# Side-chain replacements in a nanobody against GPW/gp25

A tyrosine projects from a helix of GPW/gp25, a protein from Alphaproteobacteria, marking a site that spans the helix and neighbouring strands.

Target sequence: MDRNDGQPLKGWPHVQQSIAVILMTPIGSRVMRRDFGSEVPLLIDRPMTSQVVLALYAAVADALARWEPRFRLVGVQMAQPTASGAITIRVRGEYQGDIVDTDVEMT

Starting nanobody: QVQLQESGGGLVQAGGSLRLSCVASGRSFSTDIVVWFRQAPGKERKFVAAILRDDTLYAESVKGRFTISRDNAKNTVHLQMNSLKPEDTAVYYCHSHDQRAPYAYWGKGTQVTVSS

A model of the two together, with the target as the first chain:
């Protein structure tokens, strides 16, 4: 039985999941919580002009500031597209004094 | 180490204007996304405005009143704030993020207080 000595009592896995759900959920798509989510799903299939990059950054920052305040956004990057065409957004931020990253795969 | 320094905050009457500056040292941020955030006491930090190259984006609450611009020769970004309202009272933070590298930077903030 393998024991993970770095047991996740700091809550980061829950925050990672929260970030992913927030960014992947189009605003207005939940019946009981229509303001929940982000505008990111509307932006990910557009050409990556500087205007779209700014809109993406703003959408992530606004959504996370509202729905995941334990995490302070530092940066957002689009990962290079894979051969499969998968789009991944790398979210970097500060959590409990540490700089952390999480990748969110958009479908 | 890159440092960002905000300046230009202060106390102003409602309807007045302030111009904030964010000066970078240690590297050029001319190709970074530069963002102004603000945080009122007891509130979450909120997006205000951003600039990348010549493109800008504004929060709805500041459109038409605030203008973000940059001076690459001085490695400086400005936030011109007109028609200020008491609800604009906050600490304003400059943030810079390089799109090609994992680096992002925060300033220490500058206080803006708008009295009625």
């Amino acid at each position: 039985m393998d024991r993970n000595d770095g047991q996740p009592l700091k809550g980061w896995p829950h925050v990672q999941q929260s970030i992913a759900v927030i960014l992947m959920t189009p605003i207005g798509s939940r019946v009981m919580r229509r303001d929940f989510g982000s505008e990111v799903p509307l932006l990910i299939d557009r050409p990556m002009t500087s205007q779209v990059v700014l809109a993406l950054y703003a959408a992530v920052a606004d959504a996370l500031a509202r729905w995941e305040p334990r995490f302070r956004l530092v940066g957002v990057q689009m990962a290079q597209p894979t051969a499969s065409g998968a789009i991944t957004i790398r979210v970097r931020g500060e959590y409990q004094g540490d700089i952390v990253d999480t990748d969110v795969e958009m479908t | 180490q890159v440092q960002l320094q905000e300046s230009g905050g202060g106390l102003v009457q409602a309807g007045g204007s302030l111009r904030l500056s964010c000066v970078a040292s240690g590297r050029s941020f001319s190709t970074d996304i530069v963002v102004w955030f603000r945080q009122a006491p007891g509130k979450e930090r909120k997006f205000v405005a951003a600039i990348l190259r010549d493109d800008t984006l504004y929060a709805e609450s500041v459109k038409g009143r605030f203008t973000i611009s940059r001076d690459n020769a001085k490695n400086t970004v400005h936030l011109q704030m007109n028609s200020l309202k008491p609800e604009d009272t906050a600490v304003y933070y400059c943030h810079s993020h390089d799109q090609r590298a994992p680096y992002a930077y925060w300033g220490k903030g500058t206080q803006v207080t708008v009295s009625s």

All structures and binding effects described here are computed and, however plausible, have not been measured. Numbering is sequential along each chain and follows no antibody scheme. Each mutant is compared with the baseline, the best design so far.

## 1. T56Y+H97Y

Binder Thr56 (CDR2) grazes target Leu54, while binder His97 (CDR3) lies against target Gly75 and hydrogen-bonds to the Val76 backbone. The pair gives a predicted gain and becomes the baseline. Tyr97 keeps those contacts and also reaches target Tyr57, whereas Tyr56 stays peripheral. Bridging helix and strand may be what helps, although neither replacement is tested alone.

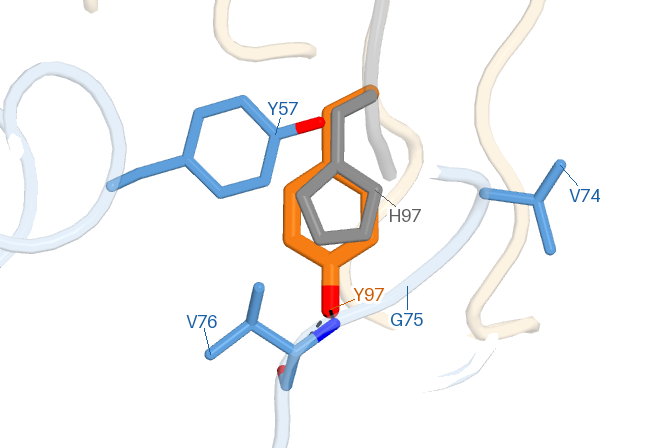
H97Y, with the old side chain gray, the new one orange, and target Tyr57, Val74, Gly75 and Val76 blue. Only one of the repeated predictions is pictured each time, with dashes for its possible hydrogen bonds; the text follows the consensus of the predictions, so the two can differ.

## 2. Y97E+Y103R

In CDR3, Tyr97 spans target Tyr57 and Gly75, and Tyr103 covers target Val74. A predicted loss follows. Glu97 retains the backbone hydrogen bond but leaves target Tyr57, and Arg103 only brushes target Arg92. Charged side chains probably cover this nonpolar patch less well than rings.

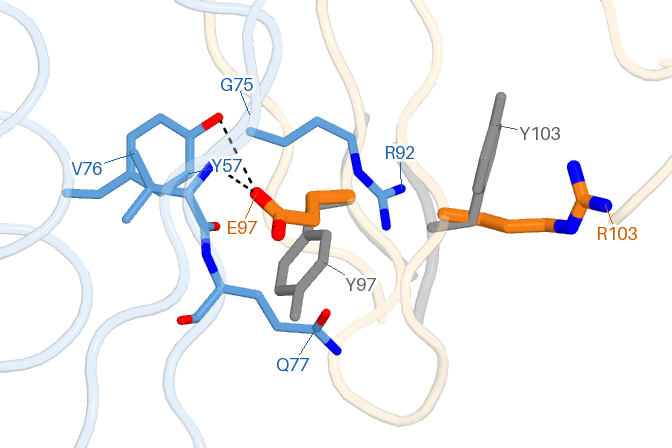
Y97E+Y103R beside target Tyr57, Gly75, Val76 and Arg92.

## 3. L52S+H95R+Y97A+Y103F

Binder Leu52 contacts target Leu54, binder His95 hydrogen-bonds to target Tyr57, and binder Tyr97 and Tyr103 rest on the target strand. The predicted loss is large. No reliable pose emerges, so stripping contacts from around the target tyrosine is only a possible cause.

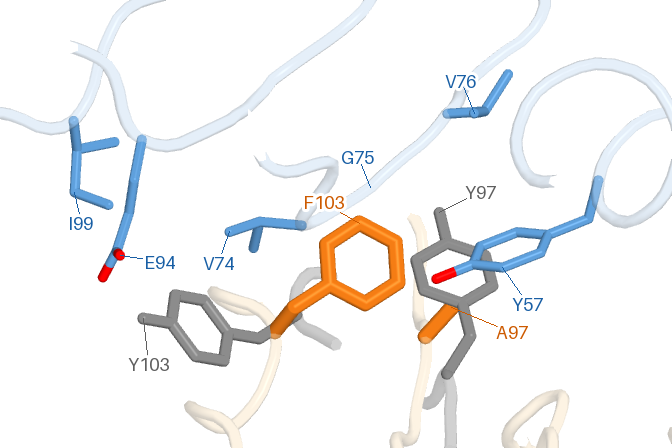
Y103F and Y97A with target Tyr57, Val74, Gly75 and Val76.

## 4. A50F+L52V+L57Y+Y97K

In CDR2, Leu52 and Leu57 meet target Leu54, which binder Ala50 grazes; binder Tyr97 bridges helix and strand. This mutant suffers a large predicted loss and cannot be placed with confidence. Crowding in CDR2 or removal of the bridging ring could be responsible.

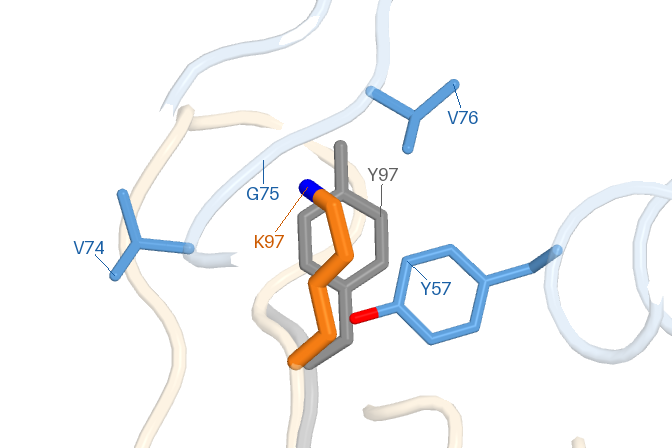
Y97K laid onto the baseline pose, near target Tyr57, Val74, Gly75 and Val76.

## 5. I33V+D55N+Y56S+P102H

Ile33 (CDR1) contacts target Leu54 and Tyr57, and Asp55 (CDR2) hydrogen-bonds to target Ser50. Binder Tyr56 skims the helix, and Pro102 (CDR3) touches target Gln77. The result is a predicted loss. His102 reaches further across the strands, but Val33 makes little contact and Asn55 lacks the hydrogen bond. The looser hold on the helix may outweigh the added contacts.

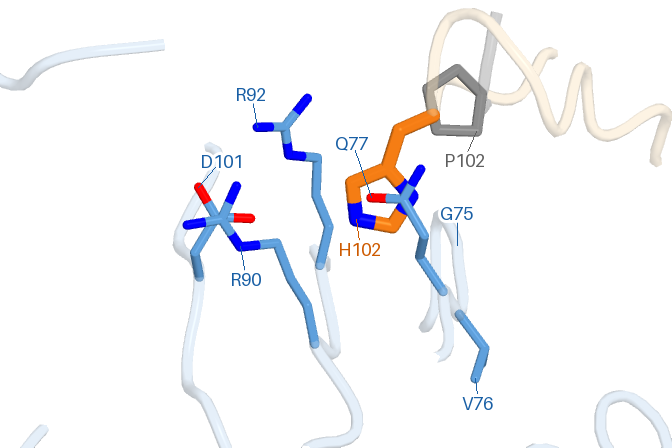
P102H beside target Gly75, Gln77, Arg90 and Arg92.

## 6. P102F

Binder Pro102 rests against target Gln77 alone. Its replacement brings a large predicted gain and is carried forward. Phe102 spreads over target Gly75, Val76, Gln77, Arg90 and Arg92, and its backbone hydrogen-bonds to Arg92. The glycine probably leaves room for a ring, while the long glutamine and arginine side chains offer surfaces to lie against.

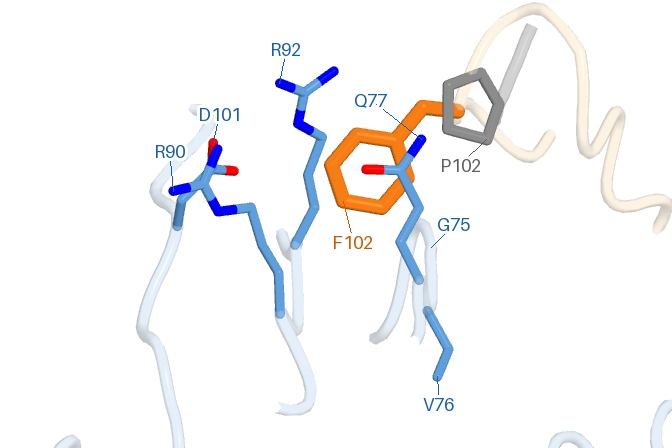
P102F beside target Gly75, Val76, Gln77, Arg90 and Arg92.

## 7. D55Y+Y56I+L57F+Y97S

Binder Asp55 bonds to target Ser50, binder Tyr56 and Leu57 skim the helix, and binder Tyr97 links helix to strand. Together the replacements cause a large predicted loss. Tyr55 and Phe57 lie on the helix, but the hydrogen bond from position 55 disappears. Ser97 still touches target Tyr57 yet releases the strand. Either missing interaction could matter.

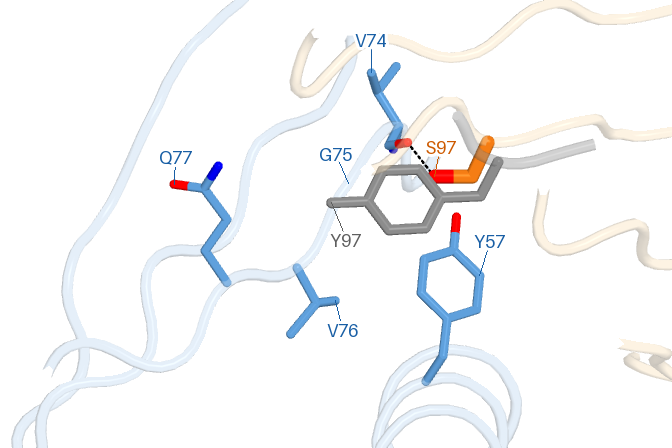
Y97S with target Tyr57, Val74, Gly75 and Val76.

## 8. V35T+L52Q+D55Q+Y103F

Binder Val35 touches target Tyr57, and binder Leu52 covers target Ser50, Val53 and Leu54. The binder's Asp55 and Tyr103 engage target Ser50 and Val74, respectively. A loss is predicted. Thr35, Gln52 and Gln55 make only faint contact, whereas Phe103 stays on Val74 and adds a backbone hydrogen bond. The cost therefore seems to arise along the helix, where polar groups replace hydrophobic ones.

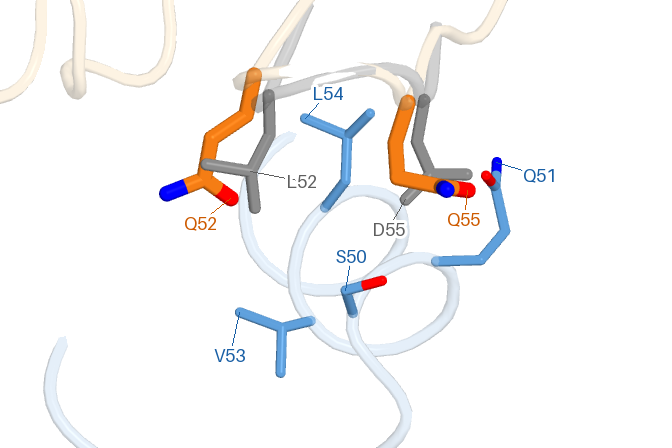
D55Q and L52Q near target Ser50, Gln51, Val53 and Leu54.

## 9. L57T

Binder Leu57 lightly touches target Leu54, Ala55 and Ala58. Predicted binding is essentially unchanged, and the baseline stands. Thr57 settles against target Leu54, apparently an even trade.

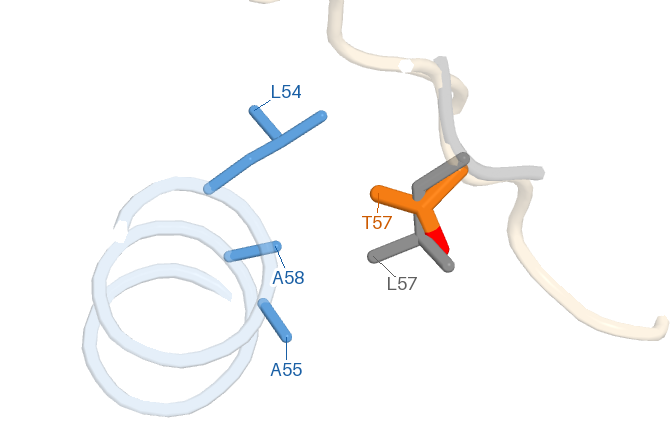
L57T beside target Leu54, Ala55 and Ala58.

## 10. T31N

Thr31 (CDR1) has no persistent target contact. The prediction hardly moves, and the replacement is set aside. Asn31 likewise stays off the target, which probably explains the indifference.

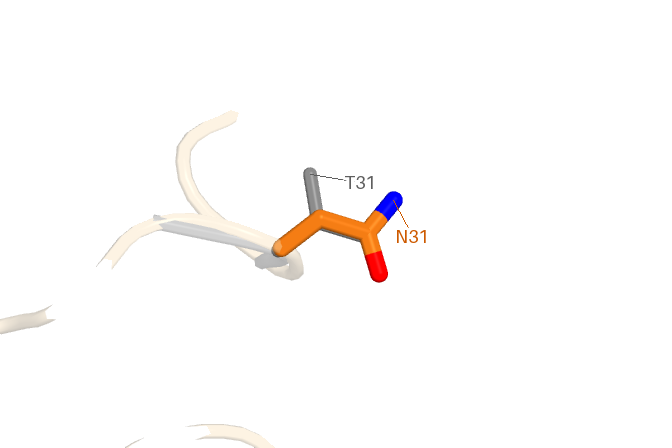
T31N, with no target residue near enough to draw.

## 11. F102D

Binder Phe102 covers the target strands around Gly75, Gln77 and Arg92. Aspartate produces a predicted loss, despite forming a salt bridge with target Arg92 and hydrogen bonds to Gln77 and the Val76 backbone. These polar interactions may not repay the cost of shedding water and giving up the ring's broad contact.

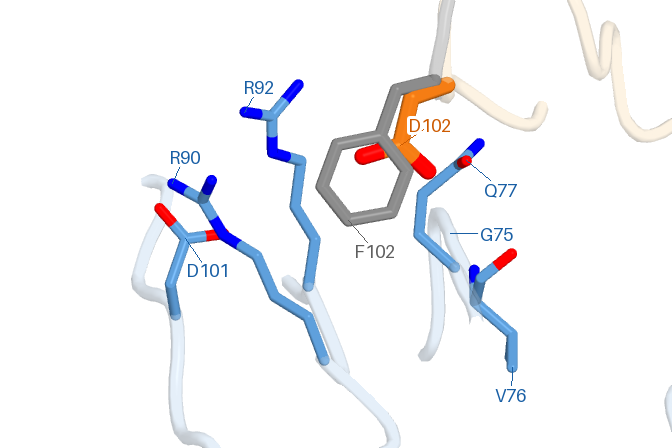
F102D with target Val76, Gln77, Arg90 and Arg92.

## 12. F29I+Y56T

Phe29 (CDR1) makes no lasting contact, and binder Tyr56 grazes target Gln51 and Leu54. Neither gain nor loss is predicted, so the baseline remains. Ile29 is also unengaged and Thr56 only brushes target Leu54, suggesting that position 56 needs no ring.

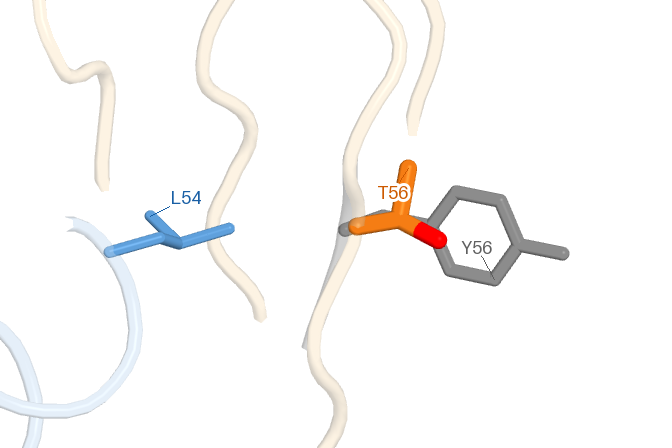
Y56T near target Leu54.

## 13. S28T

Ser28 (CDR1) lies outside the interface. The mutant is predicted to be about level with the baseline and is not kept. Thr28 finds no steady partner for its extra methyl group.

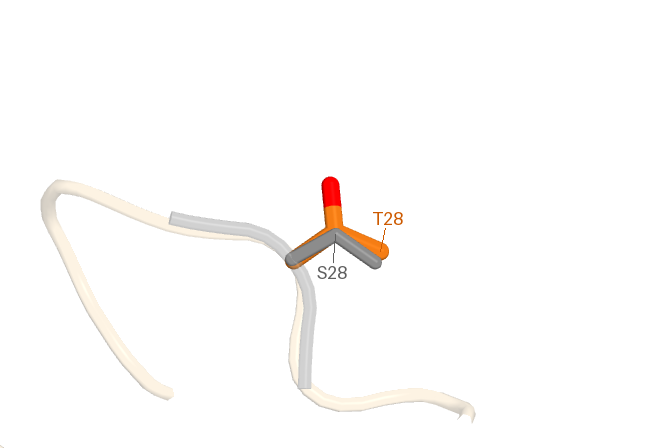
S28T, with no target residue within drawing range.

## 14. A101H

Ala101 (CDR3) just reaches target Arg92. The predicted effect is neutral, leaving the baseline in place. His101 makes the same marginal contact, so its added bulk appears unused.

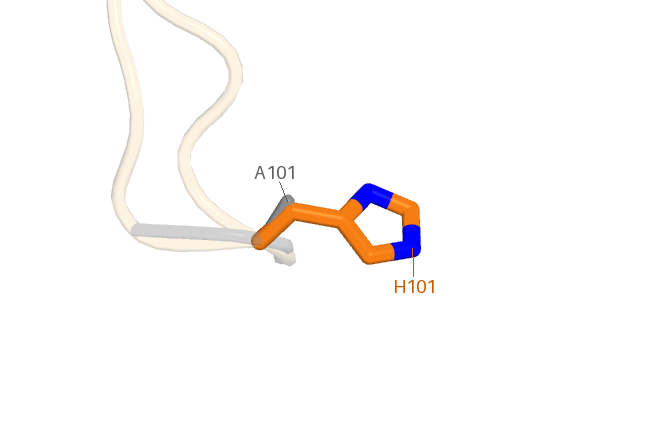
A101H, shown without target residues because none is close enough.

## 15. F29I+T31N+D54F+L57T

Binder Phe29, Thr31 and Asp54 lack steady target contacts, and binder Leu57 skims the helix. The combination yields a predicted gain and becomes the baseline. Only Thr57 engages the target, at Leu54. D54F is the sole replacement not already seen in a neutral mutant, but it is not isolated, and the contacts do not explain the gain.

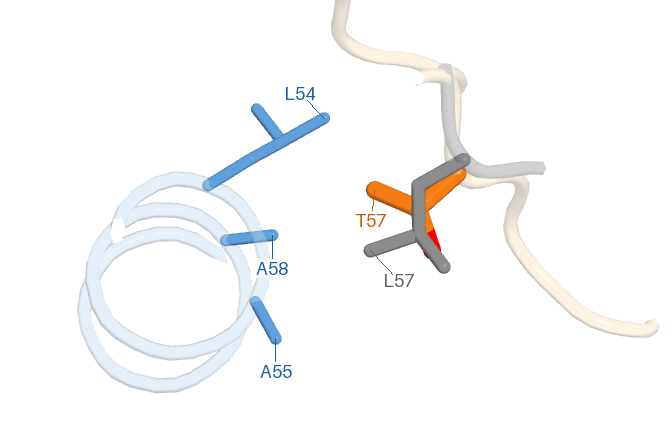
L57T in the combined mutant, beside target Leu54, Ala55 and Ala58.

## 16. F102Y+A104D

Binder Phe102 lies across the strands, while binder Ala104 touches target Val74 and pairs with its backbone. A large predicted loss results. Tyr102 retains contact only with target Gln77 and Arg92. Asp104 gains a salt bridge to target Arg72 but loses the backbone pairing, and binder Trp106 loses its hydrogen bond to the target Leu73 backbone. The hydroxyl, the charge or both may displace CDR3.

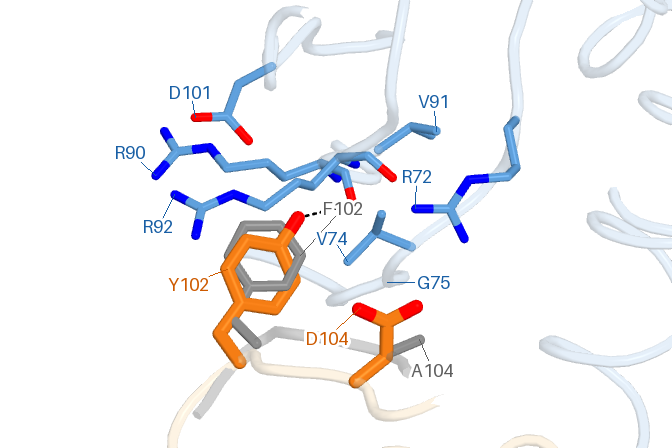
F102Y+A104D with target Arg72, Val74, Gly75, Arg90 and Arg92.

## The resulting design and the target's preferences

The best design is mutant 15, a large predicted gain over the start, carrying F29I+T31N+D54F+T56Y+L57T+H97Y+P102F.

Final sequence: QVQLQESGGGLVQAGGSLRLSCVASGRSISNDIVVWFRQAPGKERKFVAAILRFDYTYAESVKGRFTISRDNAKNTVHLQMNSLKPEDTAVYYCHSYDQRAFYAYWGKGTQVTVSS

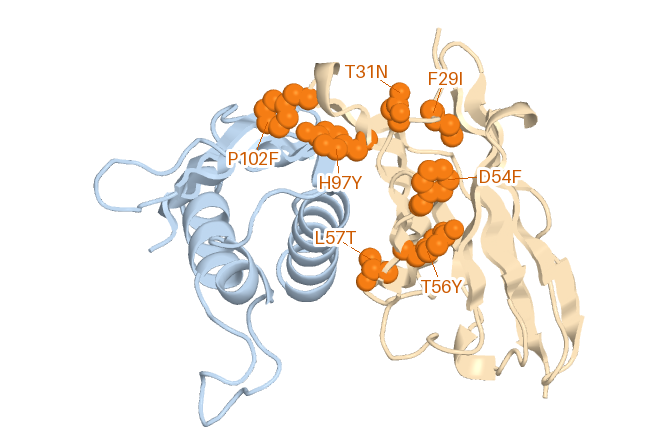
The final complex, with the target pale blue, the binder pale orange and side chains that differ from the start as orange spheres.

The predictions favor aromatic coverage of the target strands by CDR3. The clearest case is binder Phe102, beside target Gly75, Gln77, Arg90 and Arg92. Binder Tyr97, bridging to target Tyr57, is also favored, though it is only ever changed alongside other positions. A ring at binder position 103, a small Ala104 and Trp106 line the target strand from Arg72 to Val74.

Along the helix, the favored designs keep hydrophobic binder Ile33, Val35 and Leu52, with binder His95 and Asp55 hydrogen-bonding to target Tyr57 and Ser50, respectively. Binder positions 28, 29, 31, 56, 57 and 101 each tolerate some change. The predictions argue against shrinking the hydrophobic helix contacts or making them polar, and against trading ring packing or backbone pairing for salt bridges to the target's arginines.